A valine juts from a helix of the target, offering a greasy foothold among charged neighbours. The target is a nuclear transport factor 2 family protein from Actinomycetes, and its designed partner is a 64-residue minibinder that meets it with two helices.

Target sequence: MPTSASDPTRSSAEQVAAFCAALSAGRAADAQVLLAPHVTWWVGGSVPGLSGTREGLEVCDLIENVLAASTDGCLRFTPRSWTVQGSRVALEALVEAELQTGRQYRNEYHFAFTVEQQRITSVRAYLDTEHLRETFAGQEPHTY

Starting binder: MSERERLYRTAIRELKEAAEEYLELLEEKYRKQGLSEEEVEKKKEAYKRAMEKYIKKLLEGLKQ

Backbone model:
């Protein structure tokens, strides 16, 4: 029985869990140290100014900006499901924040992470892009 | 040395090591886009300032 072999799949998932926990606690630096210097972060869709790929230090800026947009400085993750294969970690999660604008951000995500050498090297974030646009782009809330 | 301290020190070292390589890639990209030498220098300085900002934040986080 292999008792000394590291389980890279589990280690990768643990790094992702630590990253989500850091964001949920509003600890930007703790989240940032889990990122590789060359990390890429893609946000799905075509939302101007929000969707697209950020690289390296732009990802650190994204984290700081998103946490600053929240009234309590946190972006709370509620994991739904984990799918792990090698260096790849897929996480379905609810992401929530009350924004400084007074709007509530509450979005169901599918994240695809890649973890190499204990650092996140890539994130693809699939989400409700209409909700992202309405809550972060400064549009008036929908009323009924 | 605590695990948190090791992570911070490793992140700072990796960031410094990656920064020169990234600056070369940015320089190559901007020149291929047709930017002037003045504009390329401005963008390189902006990246250097951002890198210094994050190293400073990591150093502050390490001391806390």
């Amino acid at each position: 029985m292999p008792t000394s072999a590291s389980d890279p799949t589990r280690s990768s998932a643990e790094q992702v869990a630590a990253f989500c926990a850091a964001l949920s606690a509003g600890r930007a630096a703790d989240a940032q140290v889990l990122l590789a210097p060359h990390v890429t972060w893609w946000v799905g869709g075509s939302v101007p100014g929000l969707s697209g790929t950020r690289e390296g230090l732009e990802v650190c800026d994204l984290i700081e900006n998103v946490l600053a947009a929240s009234t309590d400085g946190c972006l709370r993750f509620t994991p739904r499901s984990w799918t792990v294969q090698g260096s790849r970690v897929a996480l379905e999660a609810l992401v929530e924040a009350e924004l400084q604008t007074g709007r509530q951000y509450r979005n169901e995500y599918h994240f695809a992470f890649t973890v190499e050498q204990q650092r996140i090297t890539s994130v693809r974030a699939y989400l409700d892009t209409e909700h992202l646009r309405e809550t972060f782009a400064g549009q008036e809330p929908h009323t009924y | 040395m605590s695990e948190r301290e090791r992570l911070y020190r490793t992140a700072i070292r990796e960031l410094k090591e990656a920064a020169e390589e990234y600056l070369e890639l940015l320089e190559e990209k901007y020149r291929k886009q047709g930017l002037s030498e003045e504009e390329v220098e401005k963008k390189k300085e902006a990246y250097k300032r951002a890198m210094e900002k994050y190293i400073k934040k990591l150093l502050e986080g390490l001391k806390q």

Every structure here is computed, and every effect on binding is estimated from those models, not measured.

At the start, the binder's first helix lies across that valine, target Val33, while the second covers target Leu57 and Cys60. Each round makes one or more swaps in the parent, meaning the best binder so far.

How does a variant with Leu7Glu and Lys57Asn stack up against the parent? Binder Leu7 grazes target Val33 and Arg119, while Lys57 forms a salt bridge with target Glu64. Predicted binding is roughly level, so the parent stays. The binder adopts a different pose, with Glu7 against target Pro8 and Asn57 lacking a steady partner, which makes either swap hard to judge.

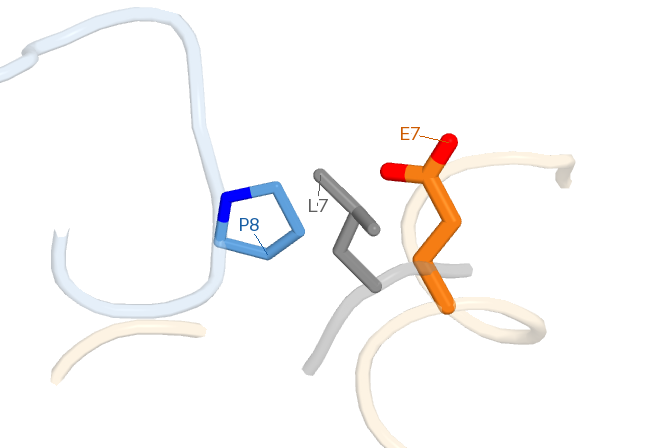
Leu7Glu near target Pro8, with the old binder laid onto the new pose, the old side chain gray, the new one orange and target residues blue. Dashes in these pictures mark polar contacts in a single prediction; the discussion ignores those that don't recur across predictions.

Could Arg4Ala and Leu7Met cost the binder some grip? Binder Arg4 pairs with target Asp30, close to the like charge of target Arg27, and Leu7 brushes target Val33 and Arg119. Yes, the predicted grip loosens, and both swaps are dropped. No reliable pose emerges. Losing the salt bridge is a plausible cause, though the methionine may contribute.

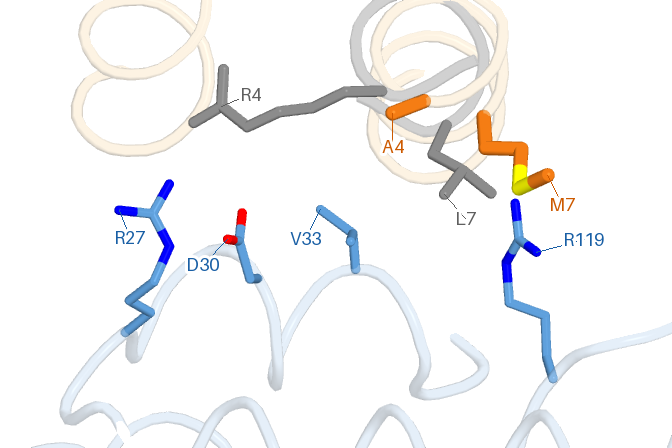
Leu7Met and Arg4Ala laid onto the parent's pose, with target Arg27, Asp30, Val33 and Arg119.

Is it true that Tyr22Arg would leave binding unaffected? Binder Tyr22, on the first helix, has no lasting contact with the target. Yes, modelled binding is essentially unaffected, and the parent stays. In a different pose, the arginine hydrogen-bonds to the backbone of target Ala25 and Asp72 and rests against Gly26 and Arg27. These contacts apparently trade one arrangement for another of similar worth.

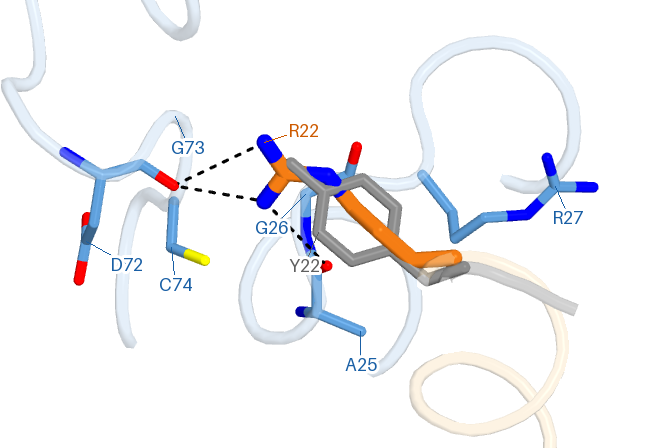
Tyr22Arg with target Ala25, Gly26, Arg27 and Asp72, the old binder laid onto the new pose.

What does Arg4Tyr do to affinity? This time the binder arginine that pairs with target Asp30 is replaced alone. The swap reduces predicted affinity and is discarded. The variant cannot be placed with confidence. Tyrosine keeps bulk and can hydrogen-bond, so the missing positive charge is the likely problem.

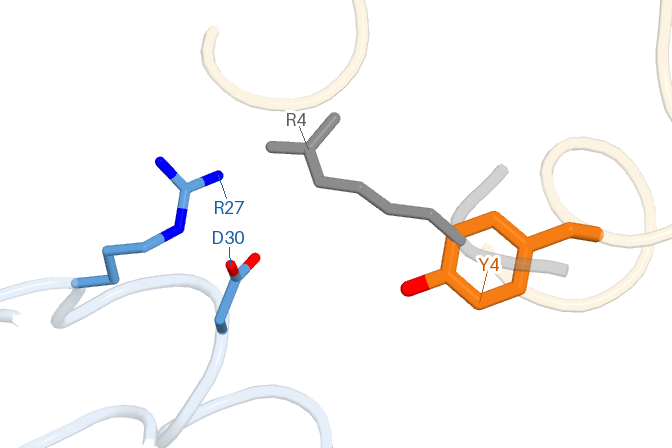
Arg4Tyr laid onto the parent's pose, beside target Arg27 and Asp30.

How does Leu25Arg compare with the parent on binding? Binder Leu25 sits late in the first helix, without a regular target partner. The variant is predicted to be far ahead and becomes the parent. Arg25 hydrogen-bonds to target His38 and forms a salt bridge with target Glu55. Binder Tyr22 now also meets Glu55, and binder Tyr30 lies against target Tyr144, bonding to its backbone. The long, charged side chain probably reaches polar partners that leucine cannot use, drawing this end of the helix in.

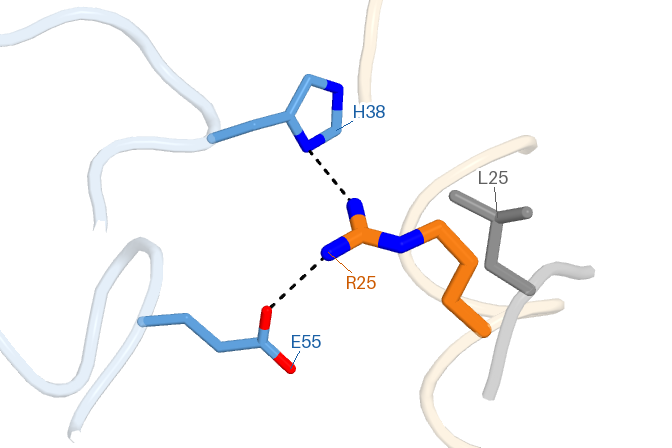
Leu25Arg with target His38 and Glu55.

Could Leu7Phe and Ala18Lys weaken the binder's hold? Binder Leu7 skims target Val33, Leu34 and Arg119, while Ala18 nestles against target Pro37 and His38. Yes, the computed hold weakens, and neither swap is kept. Phe7 meets leucine's neighbours more fully, but Lys18 only grazes His38, and binder Arg25 loses its salt bridge to target Glu55. Lysine may be too long for the space that alanine fills, although its effect is not isolated.

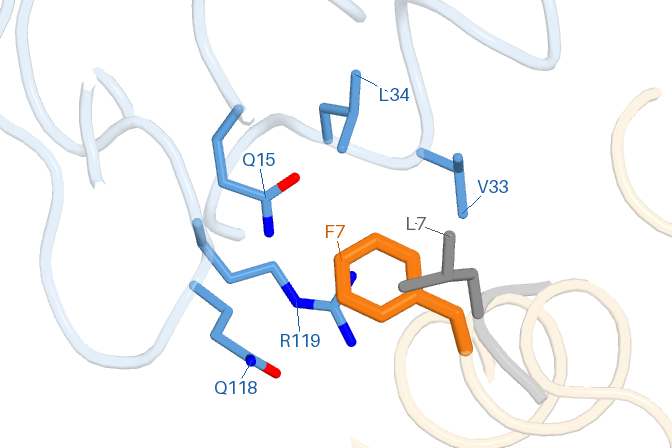
Leu7Phe among target Gln15, Val33, Leu34, Gln118 and Arg119.

Would Tyr8Leu and Tyr30Ser leave binding as it is? Binder Tyr8 covers target Ala29 and Val33 and hydrogen-bonds to Asp30, while binder Tyr30 holds target Tyr144. No, binding is expected to drop, so the parent stays. Leu8 still touches Ala29 and Val33 but not Asp30, Ser30 finds no steady partner, and binder Tyr54 loses its hydrogen bonds to target Cys60 and Asp61. Removing two broad rings may leave the target less well covered.

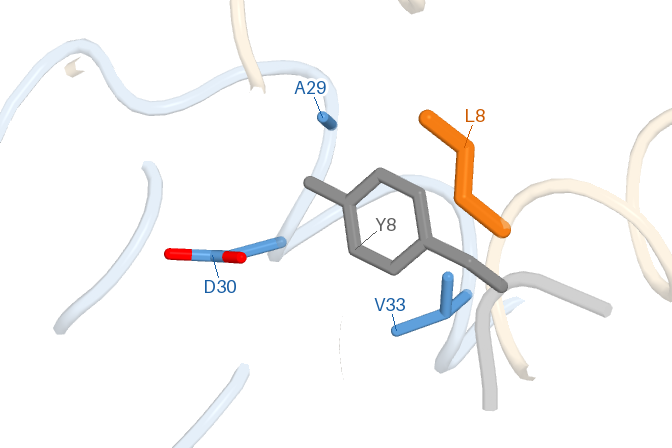
Tyr8Leu with target Ala29, Asp30 and Val33.

What do Arg25Tyr, Tyr54Glu and Lys57His do to affinity? Binder Arg25 engages target His38 and Glu55, Tyr54 spans target Gln32, Leu57, Cys60, Asp61 and Glu64, and Lys57 pairs with that glutamate. They sharply reduce predicted affinity and are dropped. The pose shifts, putting Tyr25 on target Leu57 and both Glu54 and His57 beside target Arg10. A binder that sheds positive charge and adds an acid probably suits the original acidic surface poorly.

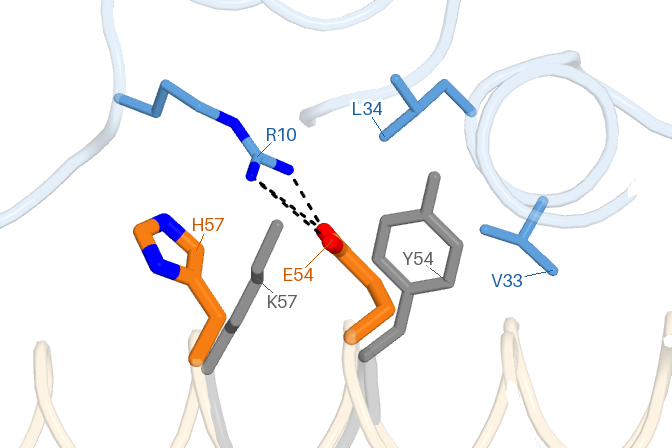
Tyr54Glu and Lys57His with target Arg10, Val33 and Leu34, the old binder laid onto the new pose.

How does Ala11Ile measure up to the parent? Binder Ala11 sets its methyl group against target Val33. The variant falls far behind in predicted binding and is set aside. With no dependable pose, there are no new contacts to read. A branched side chain may simply not fit where the helix passes so close to the target.

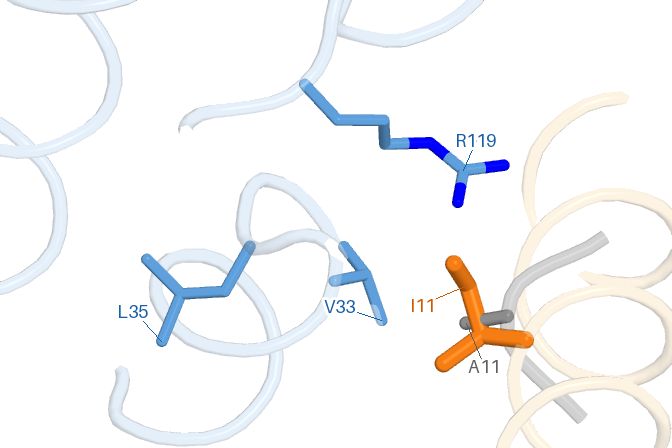
Ala11Ile with target Val33, Leu35 and Arg119.

Could Glu3Lys, Tyr8Trp and Tyr22Gly loosen the grip? Binder Glu3 has no steady partner, Tyr8 meets target Ala29, Asp30 and Val33, and Tyr22 meets target His38 and Glu55. Yes, the modelled grip loosens, and the parent stays. Trp8 covers the same patch without the hydrogen bonds, while Lys3 and Gly22 hold nothing. Binder Arg4 loses its bridge to Asp30, and Tyr30 leaves target Tyr144. Tryptophan's bulk or glycine's tendency to unsettle a helix could be responsible.

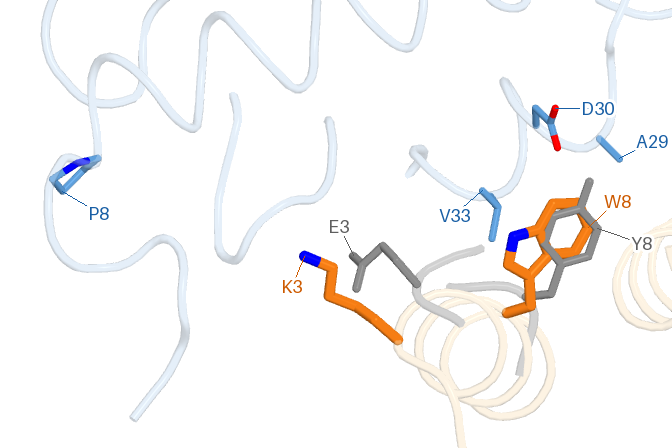
Tyr8Trp and Glu3Lys with target Pro8, Ala29, Asp30 and Val33.

Is it true that Glu3Trp, Tyr22His and Ala50Met would make no difference to binding? Binder Glu3 is free of the target, Tyr22 leans on target His38 and Glu55, and Ala50 touches target Tyr144. Yes, predicted binding is about the same, and none is kept. Trp3 reaches target Ala5, Ser6 and Pro8, and Met50 reaches target Leu57 and Asp61. However, His22 scarcely meets Glu55 and binder Tyr30 releases Tyr144, so gains and losses may cancel.

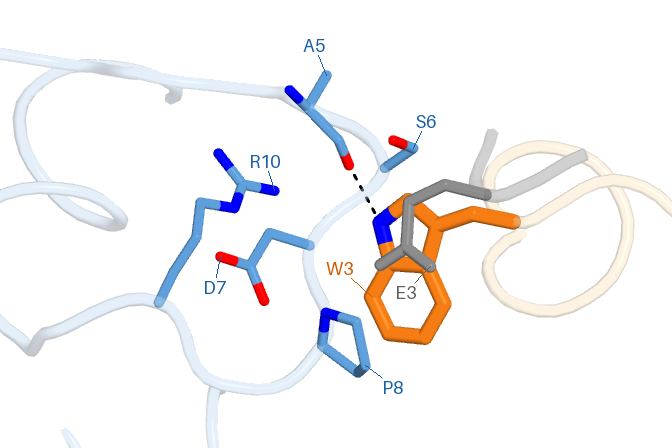
Glu3Trp with target Ala5, Ser6, Asp7, Pro8 and Arg10.

What happens to affinity with Tyr54Ile? Binder Tyr54, on the second helix, spreads over target Gln32, Leu57, Cys60, Asp61 and Glu64, hydrogen-bonding to Asp61 and the Cys60 backbone. Predicted affinity falls steeply, so the parent stays. Ile54 retains only Leu57 and Cys60, and binder Tyr22 and Arg25 lose contacts with target Glu55. A short, branched side chain seems a poor substitute for a flat ring here.

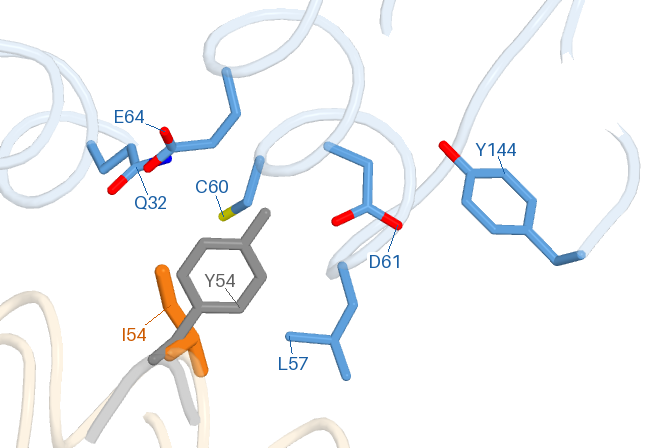
Tyr54Ile with target Gln32, Leu57, Cys60, Asp61 and Glu64.

How does a variant with Leu7Ile, Tyr22Asn and Tyr47Arg fare against the parent? Binder Leu7 lightly touches target Val33, Leu34 and Arg119, Tyr22 meets target His38 and Glu55, and Tyr47 rests on target Leu57 and Tyr144. It trails far behind in computed binding and is discarded. No trustworthy pose is found. Trading two contacting rings for polar side chains may be costly, but no single swap can be blamed.

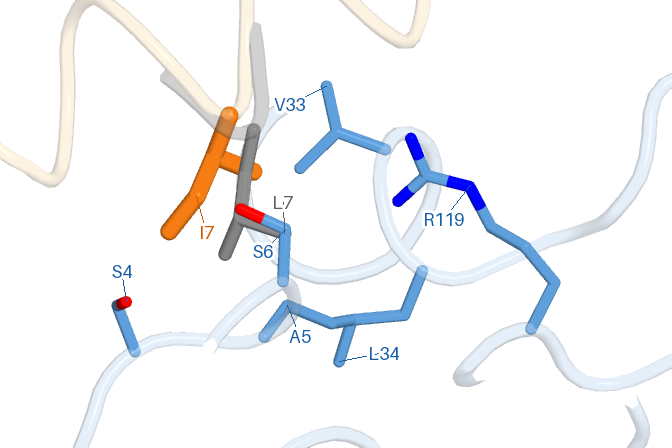
Leu7Ile with target residues including Val33, Leu34 and Arg119.

Could Leu7Phe and Lys29Gln cost the binder some of its hold? Binder Leu7 just reaches target Val33, Leu34 and Arg119, and Lys29 forms a salt bridge with target Glu58. Yes, the predicted hold weakens greatly, and both are dropped. In a shifted pose, Phe7 presses on Val33 and Leu34, Gln29 has no lasting partner, and binder Arg25 loses its bridge to target Glu55. Both Phe7 variants lose that bridge, hinting that the ring displaces the helix, though each carries another swap.

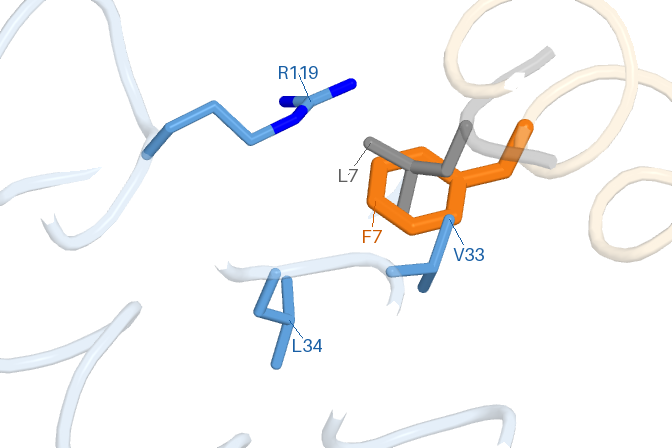
Leu7Phe with target Val33, Leu34 and Arg119.

Would Leu7Val and Tyr54His leave binding unaffected? Binder Leu7 makes only glancing contact around target Val33, while Tyr54 stretches from target Gln32 across Leu57 and Cys60 to Asp61 and Glu64. No, binding is predicted to rise, and this variant becomes the parent. Val7 settles against Val33, and His54 keeps Gln32, Leu57 and Cys60 without tyrosine's hydrogen bonds. Those bonds therefore seem dispensable here. The smaller side chains may seat more neatly, but the credit belongs to the pair.

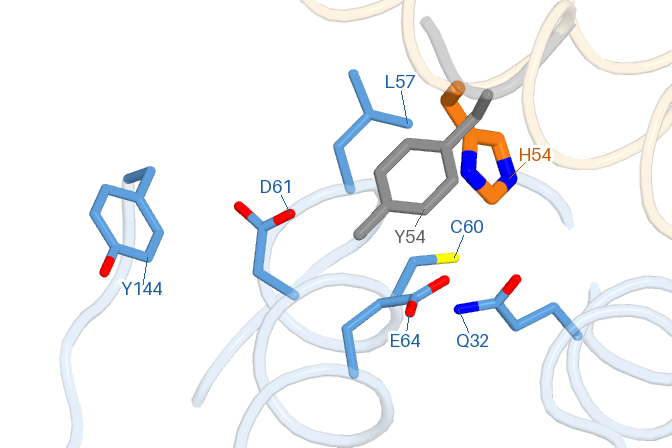
Tyr54His with target Gln32, Leu57, Cys60, Asp61 and Glu64.

What do Tyr8Glu, His54Lys and Lys57Leu do to affinity? Binder Tyr8 covers target Ala29, Asp30 and Val33, His54 covers target Gln32, Leu57 and Cys60, and Lys57 lies along target Glu64. They greatly reduce expected affinity, and the parent stays. The pose is too uncertain to interpret. Plausibly, charges suit these partly greasy patches badly, especially an acid next to Asp30.

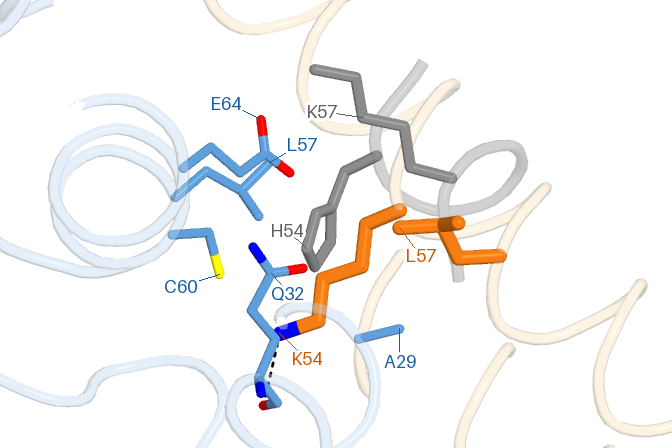
His54Lys and Lys57Leu with target Ala29, Gln32, Leu57, Cys60 and Glu64.

How does Arg4Glu stack up against the parent? Binder Arg4 sits near both the positive Arg27 and the negative Asp30 of the target, bridging to the latter. The variant is far behind on predicted binding and is not kept. Glu4 now puts a negative charge near Asp30. Attraction has probably become repulsion, in keeping with the earlier losses when this arginine is removed.

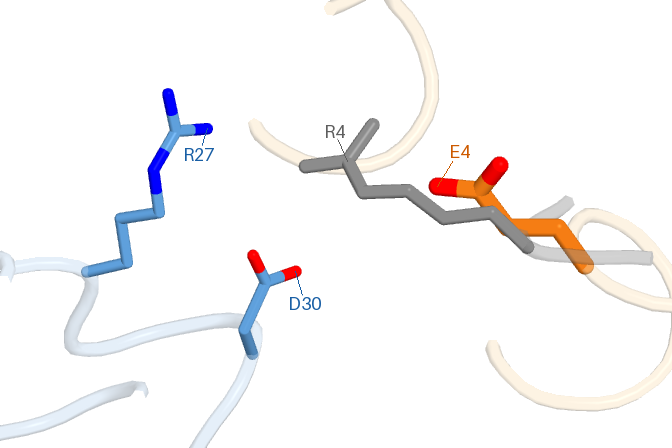
Arg4Glu beside target Arg27 and Asp30.

Could Tyr8Phe, Thr10Ser and Glu14Asp cost the binder some grip? Binder Tyr8 lies on target Ala29 and Val33 and hydrogen-bonds to Asp30, while Thr10 brushes target Arg119 and Glu14 forms a salt bridge with it. No, the predicted grip tightens, and all three are carried forward. Phe8 covers the same patch without hydrogen bonds, Ser10 hydrogen-bonds to Arg119, and Asp14 keeps the bridge. Binder Met51 also meets target Leu57. The smaller polar pair may hold Arg119 more snugly, though no swap is tested alone.

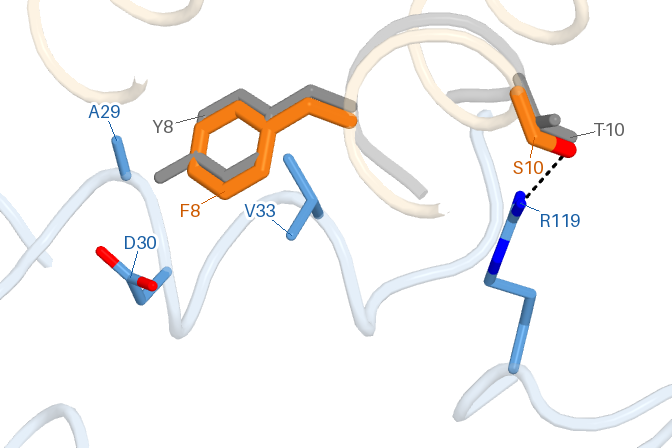
Tyr8Phe and Thr10Ser with target Ala29, Asp30, Val33 and Arg119.

Is it true that Ala11Gln would leave binding unchanged? Binder Ala11 still sits against target Val33. No, modelled binding drops, and the parent stays. Gln11 touches Val33 and makes a backbone hydrogen bond with target Arg119, but the pose shifts, breaking binder Val7's contact with Val33 and Ser10's bond to Arg119. As with isoleucine, the likely trouble is too little room.

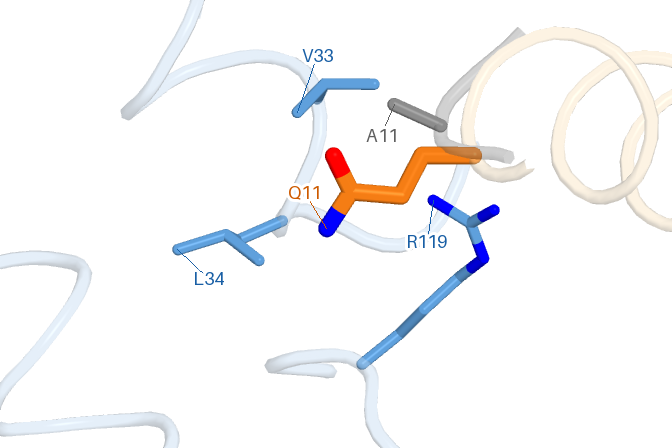
Ala11Gln with target Val33, Leu34 and Arg119, the old binder laid onto the new pose.

The best design overall carries Leu7Val, Tyr8Phe, Thr10Ser, Glu14Asp, Leu25Arg and Tyr54His. It is predicted to bind far better than the starting binder, and its interface is modelled with confidence.

Final binder: MSERERVFRSAIRDLKEAAEEYLERLEEKYRKQGLSEEEVEKKKEAYKRAMEKHIKKLLEGLKQ

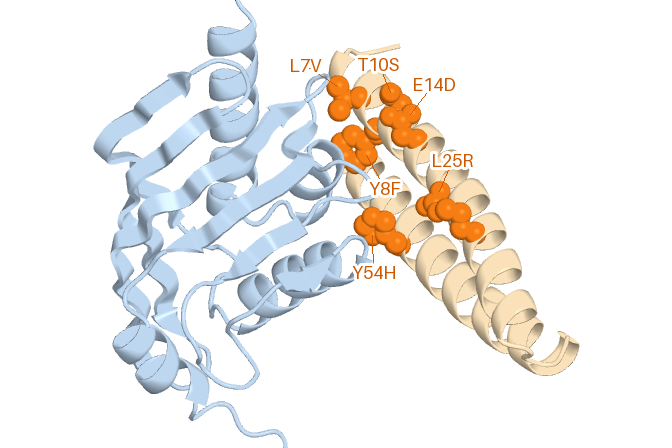
The whole final complex, with the target pale blue, the binder pale orange and side chains that differ from the start as orange spheres.

On the binder's first helix, the predictions favor a close, nonpolar fit around target Val33: a compact valine at position 7, a phenyl ring at 8 and a tiny alanine at 11, with another alanine at 18 against target Pro37. Polar anchors flank the valine patch, with binder Arg4 facing target Asp30, and binder Ser10 and an acid at 14 facing target Arg119. Arginine at 25 gives the only large predicted gain from a single swap, although its contacts with target His38 and Glu55 do not persist in the final model, leaving its role there uncertain.

On the second helix, the predictions favor a flat ring such as histidine at 54 over target Gln32, Leu57 and Cys60. The best design also keeps binder Tyr47 and Met51 around target Leu57, and binder Lys57 beside target Glu64. The models argue against enlarging position 11, removing or reversing the charge at 4, and putting isoleucine at 54. On the less direct evidence of combined swaps, they also disfavor a bulky ring at 7 and charged side chains at 8, 18 or 54.